The target is zebrafish (Danio rerio) leucine-rich repeat-containing protein 39 (lrrc39). The site is a stretch of loops bearing charged, polar and hydrophobic side chains, and the binder is a 124-residue nanobody.

Target sequence: MTGVTVCCGTVNSIKALWETRIKKTKDDLKKEKEQKDRRAVGRLTGAWEDRIILAKLKEKIVTEEGRVILRIEKEEWKTLPPALVQLSQIQEWQLHRIGLQRIPRFISSFQSLIVLDLSRNSVTEIPKEIGKLTRLRELLLSYNRVSYVPEELGCCENLEKLELAMNRDLDELPTQLSNLKKLSHLDLSMNQFTTIPDCVVNLPSLEWLDMGSNILETLPDNIHRMEKLHTLWLPRNELEYLPDNISRMKSLDTLVLSKNKLRDIPPLMEGMSNLRFVNFRDNPLTYDVTLPDLNEDVEEEENDREMFGREFMNFYIQEARKRGSQNFTSVLNVMLEGVSETA

Starting nanobody: EVQVVESGGGLVQPGGSLRLSCAASGFTFSSGSYAMAWYRQAPGNQHERVATITAKGQTNHRDSVKGRFTISRDNAKNTGYLQMNSLKSEDTAVYYCATQYMQETKSEPELDYWGQGTQVTVSS

Predicted starting complex, target first:
């Protein structure tokens, strides 16, 4: 064991072979050392190391529900060895907390790959070769260091789920992302986006979007083009207003806007019949509004009322109309007296 | 301690220019993920966001200042800037620099540090 490198392990018919060769005369050994055949010896050593690494990788393969999965946890793999290509039938990579720094360019050899889960690593870039993975359905890269998304990701035509949460420098996406016709789940939370990119608005099948904990300053006026979106998470952003067209998002069920800079709620949102949960908590809304207490007989829905307050939203809109009418009258009187209007 | 200090405000005629600076201390821009923003507050109004620059240099400007104001940063000097051209009377406000530093803990990202502000006055 001590005379064998870590990669030579315990299983070695090759040990016996090397011991036999060592018994050759010392004269033969000296001749071989002087003949500059280091390249041939290097190739033999490399082939041995590849076999050891491949054996370790095969130990990481599991089969669950008919899927072949490469699962590595609690073991440091800053890079993945090229020998992995010999296992190209793998359908899922589940590589968590392994310190992975790069997605290898040989990823393109894994044509059976359906799930690529590299969450909680140190990945800095997605290689363009990702676009060769046309069977890929899930790409999970949350808690990494990805700062750019290659346009070739738009070639993953079967992609249904993309997670890029907590890639702290990420602030843009390639326009080609809109080519992902099956993408239904997109997590871009905890990044540095300042708006929802046009390519995201143009995703035809998107149902779930999280852009919480970004630096969103506005929402696009054409946000209503997201016809299938039912869940929109936007807490902890810098939004000061919502576009009127948000009221045209007919599939929207859940809208979280807590901890923004919103001053008002668009009145047309009162007509959003599918909106079941909406959260405006911790916004500097112009008017202080408190829902009347309901009697105890109807308190079984208290969490819905308190947390995601459609009732609050509608009450606020009604109160803003009443108080806005009073303010308009006061402003008109001031203007008729020749005093400058204050905003 | 972490702090930011604005400078470069003053009195200027309509159509004039000013350059605001935001000097940061207690941290280095190059050592982490760090966004910067400029806000302004006119008398009687709420704070409004004027421009943002991300750690990678992506910028976003409020529509009312697009084409006239340019946010920038110099990471080597730990300083952010707001170049303000073609100033109008409605640009009169106190201008504040704000910063955001995202840590890997459960802390939520937000613009954590505000300066004391610098006055910009545009009058004929």
């Amino acid at each position: 064991m001590t005379g064998v490198t870590v990669c030579c392990g315990t299983v070695n018919s090759i040990k016996a072979l090397w011991e036999t060769r060592i018994k050759k005369t010392k004269d033969d050994l000296k001749k071989e050392k002087e003949q500059k055949d280091r390249r041939a010896v290097g190739r033999l050593t490399g082939a041995w190391e590849d076999r050891i690494i491949l054996a370790k990788l095969k130990e990481k393969i599991v089969t669950e529900e008919g899927r072949v999965i490469l699962r590595i946890e609690k073991e440091e793999w800053k890079t993945l060895p090229p020998a992995l290509v010999q296992l190209s039938q793998i359908q899922e990579w589940q590589l968590h907390r392994i310190g992975l720094q790069r997605i290898p360019r040989f990823i393109s050899s894994f044509q059976s790959l359906i799930v690529l889960d590299l969450s909680r690593n140190s990945v800095t870039e997605i290689p363009k070769e990702i676009g060769k993975l046309t069977r890929l359905r899930e790409l999970l890269l949350s808690y990494n260091r990805v700062s750019y998304v290659p346009e070739e990701l738009g070639c993953c035509e079967n992609l249904e789920k993309l997670e890029l949460a907590m890639n702290r420098d990420l602030d843009e996406l390639p326009t080609q992302l809109s080519n992902l016709k099956k993408l239904s789940h997109l997590d871009l939370s905890m990044n540095q986006f300042t708006t929802i990119p046009d390519c995201v608005v143009n995703l035809p099948s998107l149902e779930w979007l999280d852009m919480g904990s970004n630096i969103l300053e506005t929402l696009p006026d054409n946000i209503h083009r997201m016809e299938k979106l039912h869940t929109l998470w936007l807490p902890r952003n810098e939004l000061e207003y919502l576009p009127d067209n948000i009221s045209r998002m007919k599939s929207l069920d859940t809208l979280v806007l807590s901890k923004n800079k919103l001053r008002d709620i668009p009145p047309l949102m009162e007509g959003m019949s599918n909106l079941r949960f909406v959260n405006f908590r911790d916004n500097p809304l112009t008017y202080d509004v408190t829902l009347p207490d309901l009697n105890e007989d109807v308190e079984e829905e208290e969490n819905d009322r308190e947390m995601f307050g459609r009732e609050f939203m509608n009450f606020y809109i009604q109160e803003a109309r009443k108080r806005g009418s009073q303010n308009f009258t006061s402003v008109l009187n001031v203007m008729l007296e020749g005093v400058s209007e204050t905003a | 301690e972490v702090q930011v200090v604005e400078s470069g405000g003053g009195l200027v005629q309509p159509g004039g220019s000013l350059r605001l600076s935001c000097a940061a201390s207690g941290f280095t821009f190059s050592s982490g993920s760090y966004a910067m923003a400029w806000y302004r507050q006119a008398p009687g109004n709420q704070h409004e966001r004027v421009a943002t620059i991300t750690a990678k240099g992506q910028t976003n400007h409020r529509d009312s200042v697009k084409g006239r104001f340019t946010i920038s940063r110099d990471n080597a000097k730990n300083t952010g800037y707001l170049q303000m051209n073609s100033l109008k009377s409605e640009d009169t406000a106190v201008y504040y620099c704000a910063t955001q530093y995202m840590q890997e803990t459960k802390s939520e990202p937000e613009l954590d540090y505000w300066g004391q502000g610098t006055q910009v006055t545009v009058s004929s």

All structures and binding outcomes here are computed rather than measured. Numbering is sequential along each chain, not by an antibody scheme. Each mutant is compared with its parent, the best design up to that point.

The A55N mutant is predicted to bind less tightly than the parent. In CDR2, A55 makes a backbone hydrogen bond to target Q192. The mutant cannot be placed reliably on the target, so its contacts offer no explanation.

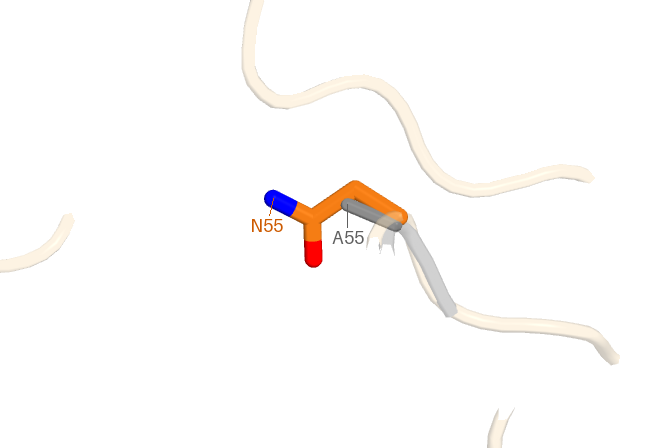
A55N, with the parent overlaid on the new pose, the old side chain gray and the new orange; target residues, blue elsewhere, are too distant to draw. Here and below, any dashes link polar atoms that lie close in one sampled model; the text goes by what most predictions agree on, which may be fewer bonds.

A55S, placed in the parent, shifts predicted binding favorably and is carried forward. Serine keeps the backbone bond to target Q192 and adds side-chain hydrogen bonds to D169 and Q192. These probably outweigh the loss of a backbone bond from binder M102 to target R168.

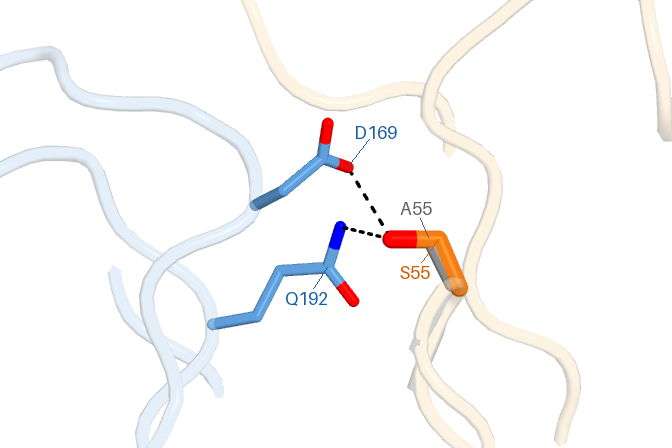
A55S beside target D169 and Q192.

On this prediction, K56Q would make binding much weaker. K56 in CDR2 forms a salt bridge with target D171, lies against D169 and hydrogen-bonds to the S147 backbone. Glutamine yields no dependable pose, suggesting that this acidic patch needs the positive charge.

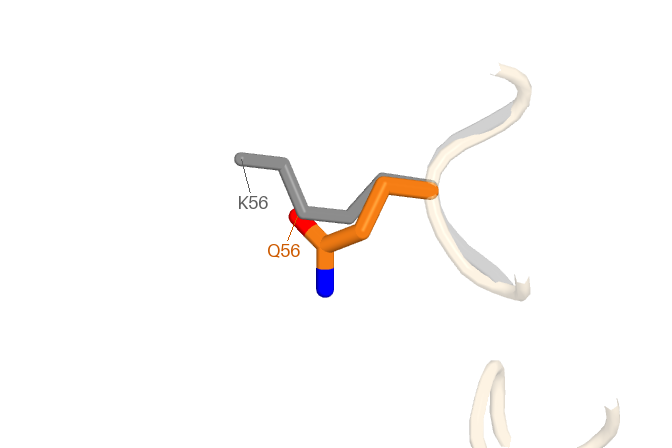
K56Q, with the parent overlaid on the new pose and no target residue near enough to draw.

The binder with A35R is expected to bind far less avidly than the parent. A35 in CDR1 only grazes target Q192 and I215. The mutant's placement is uncertain, but a long, charged side chain may not fit there.

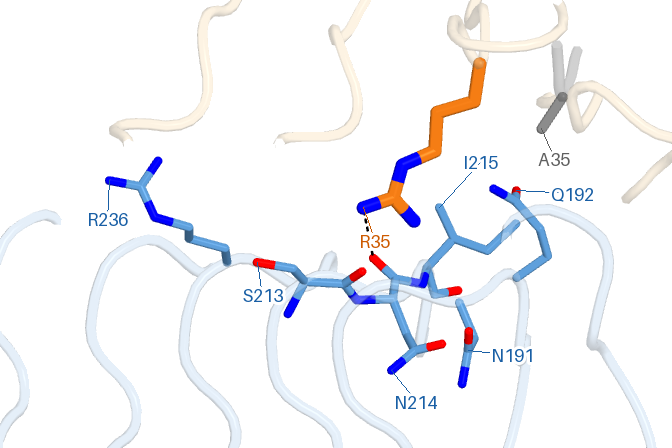
A35R among target N191, Q192, S213, N214, I215 and R236.

The S55F mutant is predicted to bind much less tightly. Phenylalanine lacks the hydroxyl that bonds to target D169 and Q192, and no trustworthy pose emerges. A bulky nonpolar ring probably suits this polar spot poorly.

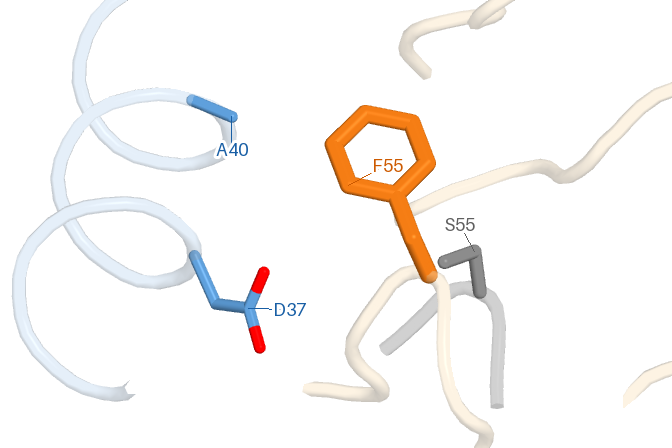
S55F, with the parent overlaid on the new pose, near target D37 and A40.

Q58R+E110W shifts modelled binding favorably, and this mutant becomes the parent. In CDR2, R58 turns a hydrogen bond with target E172 into a salt bridge. In CDR3, E110 scarcely reaches target R236, whereas tryptophan rests against Q192 and the hydrophobic I215. Charge pairing and added packing could both help, but neither mutation is tested alone.

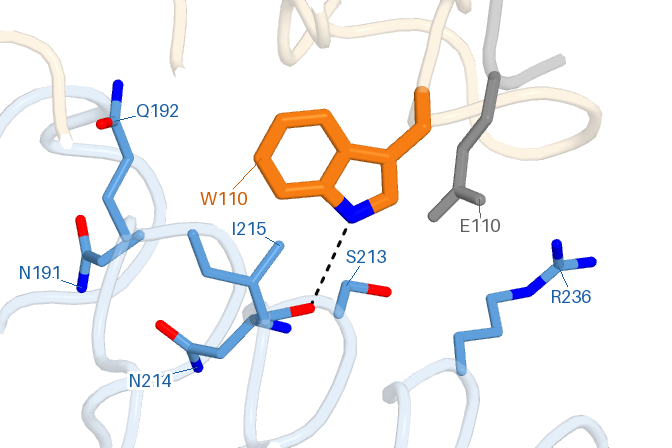
E110W among target N191, Q192, S213, N214, I215 and R236.

On this prediction, Y34S+K106Y would probably weaken binding. Position 34 in CDR1 stays in marginal contact with target Q192. In CDR3, K106 only brushes target R236, while Y106 lies against R120 and Y143 and hydrogen-bonds to R120. Losses elsewhere, including the salt bridge from binder E104 to target R168, may offset that gain.

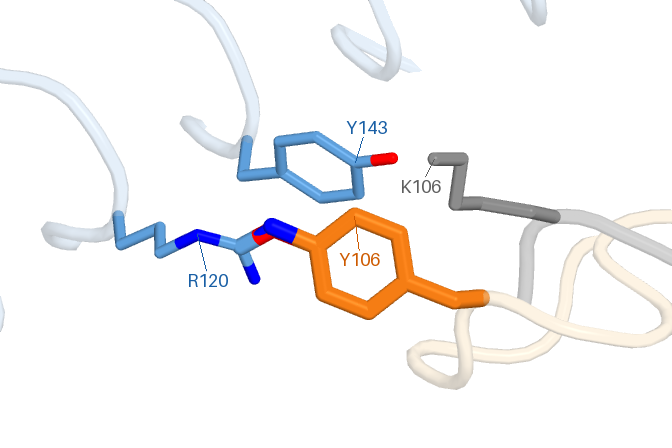
K106Y, with the parent overlaid on the new pose, beside target R120 and Y143.

The binder with T52V+Q100N is expected to bind about as avidly as the parent, which is retained. Valine in CDR2 gives up threonine's hydrogen bond to target E217 and most of its contact with I215, while N100 in CDR3 sits more closely against I215 than glutamine does. The changes may roughly cancel.

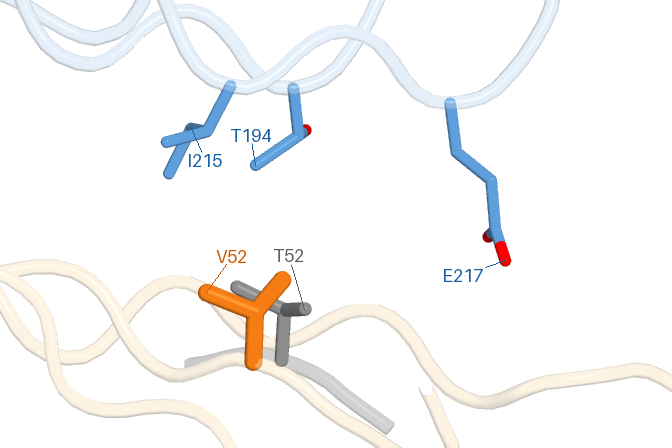
T52V beside target T194, I215 and E217.

The A35L mutant is predicted to bind less tightly. Leucine presses against target Q192 and I215, which alanine hardly reaches, but binder R49, T54 and K56 lose packing against target E217, D171 and S147, respectively. Together with A35R, this suggests that bulk here disturbs the surrounding fit.

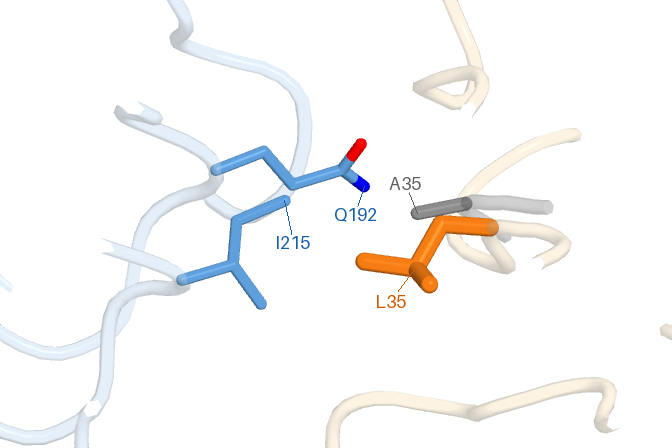
A35L beside target Q192 and I215.

R58N+Q100K, placed in the parent, improves computed binding, and both mutations are kept. N58 trades arginine's salt bridge with target E172 for a hydrogen bond to D171. Where Q100 only skims target I215 and E238, K100 lies along I215 and forms a salt bridge with E238. Lysine's aliphatic stem and charged tip plausibly suit that pair, although the gain cannot be assigned to either mutation.

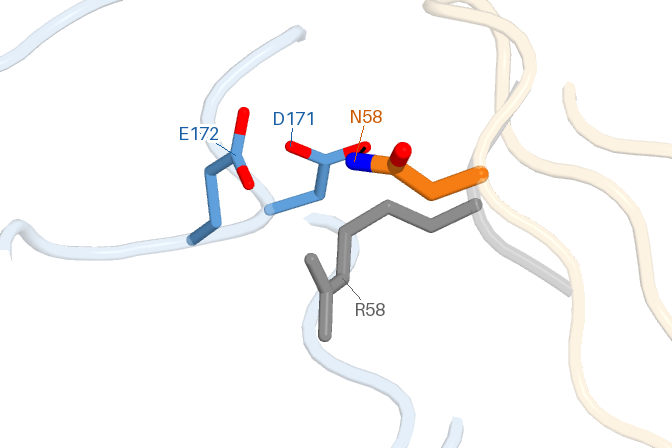
R58N beside target D171 and E172.

On this prediction, T54H would make binding far weaker. T54 in CDR2 hydrogen-bonds to target D171 and nestles against D171 and Q192. Histidine instead meets target T194 and I215, and the binder shifts. The ring is probably too large to take over threonine's role.

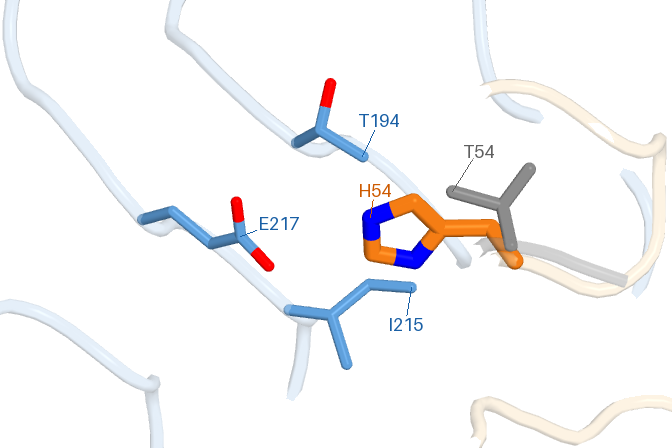
T54H, with the parent overlaid on the new pose, near target T194, I215 and E217.

The binder with Y34T+S55N+K106Y is expected to bind less avidly. Positions 34 and 106 make only glancing contacts before and after. N55 keeps the hydrogen bond to target D169 and the backbone bond to Q192, but loses serine's side-chain bond to Q192. A cost from asparagine would agree with A55N, though the three mutations are not separated here.

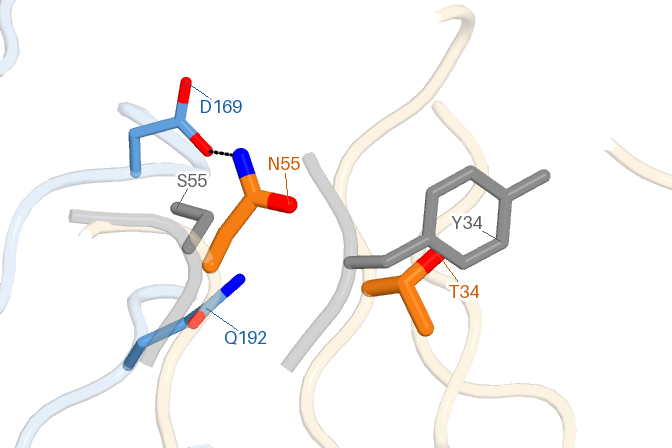
S55N and Y34T beside target D169 and Q192.

The S107D mutant is predicted to bind about as tightly as the parent and is not kept. S107 in CDR3 lies at the edge of target R236, and D107 hydrogen-bonds to it through the binder backbone. The new carboxylate forms no salt bridge, which may explain the lack of benefit.

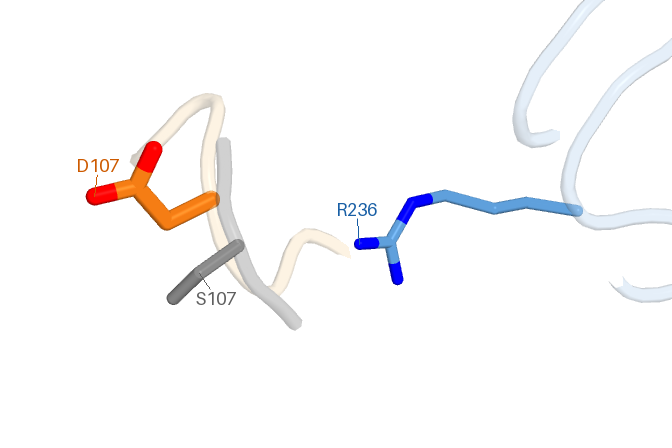
S107D beside target R236.

W110Y leaves modelled binding about where it was, and tryptophan stays. In the parent, W110 now rests on target S213, N214 and I215 and hydrogen-bonds to the N214 backbone. Tyrosine covers the same residues and bonds to the N191 backbone instead, so either aromatic side chain appears to serve.

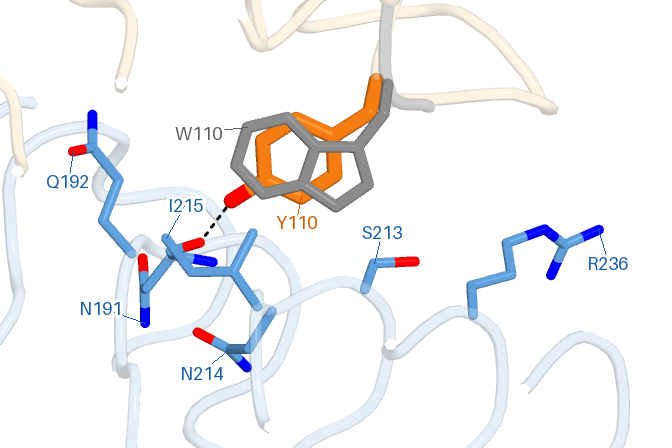
W110Y among target N191, Q192, S213, N214, I215 and R236.

The best design carries A55S+Q58N+Q100K+E110W relative to the start. It is predicted to bind far more tightly than the starting nanobody, and its interface is modelled with confidence.

Final nanobody: EVQVVESGGGLVQPGGSLRLSCAASGFTFSSGSYAMAWYRQAPGNQHERVATITSKGNTNHRDSVKGRFTISRDNAKNTGYLQMNSLKSEDTAVYYCATKYMQETKSEPWLDYWGQGTQVTVSS

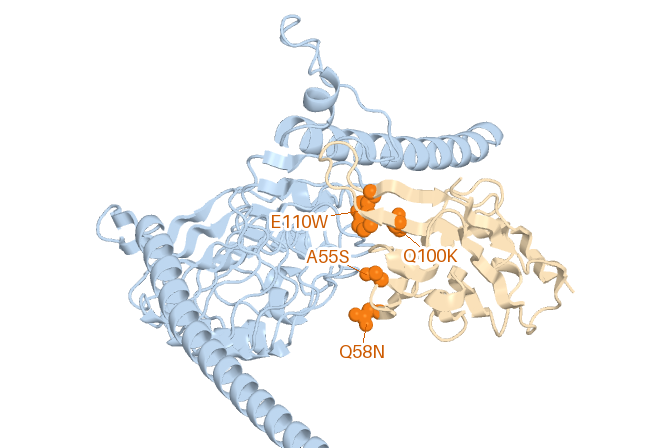
The final complex, with the target pale blue, the binder pale orange and side chains that differ from the start as orange spheres.

Against this target, the predictions favor a polar CDR2 fitted to target D169, D171 and Q192, with small hydroxyl-bearing residues at binder positions 54 and 55 and a positive charge at 56. Position 58 appears more permissive, since arginine and asparagine each occur in an improved double mutant. In CDR3, the favored design has lysine at 100 to pair with target E238 and an aromatic residue at 110, where tryptophan or tyrosine can cover target S213 to I215.

Unmutated positions complete the modelled interface. Binder M102 lies against target M166 and M190, while framework R49 and R62 between them form salt bridges with target E217, E238 and E240. The predictions disfavor enlarging binder A35, placing a ring at 54 or 55, using asparagine at 55, and neutralizing K56. They also suggest that a new local contact is worth little when neighboring residues lose theirs.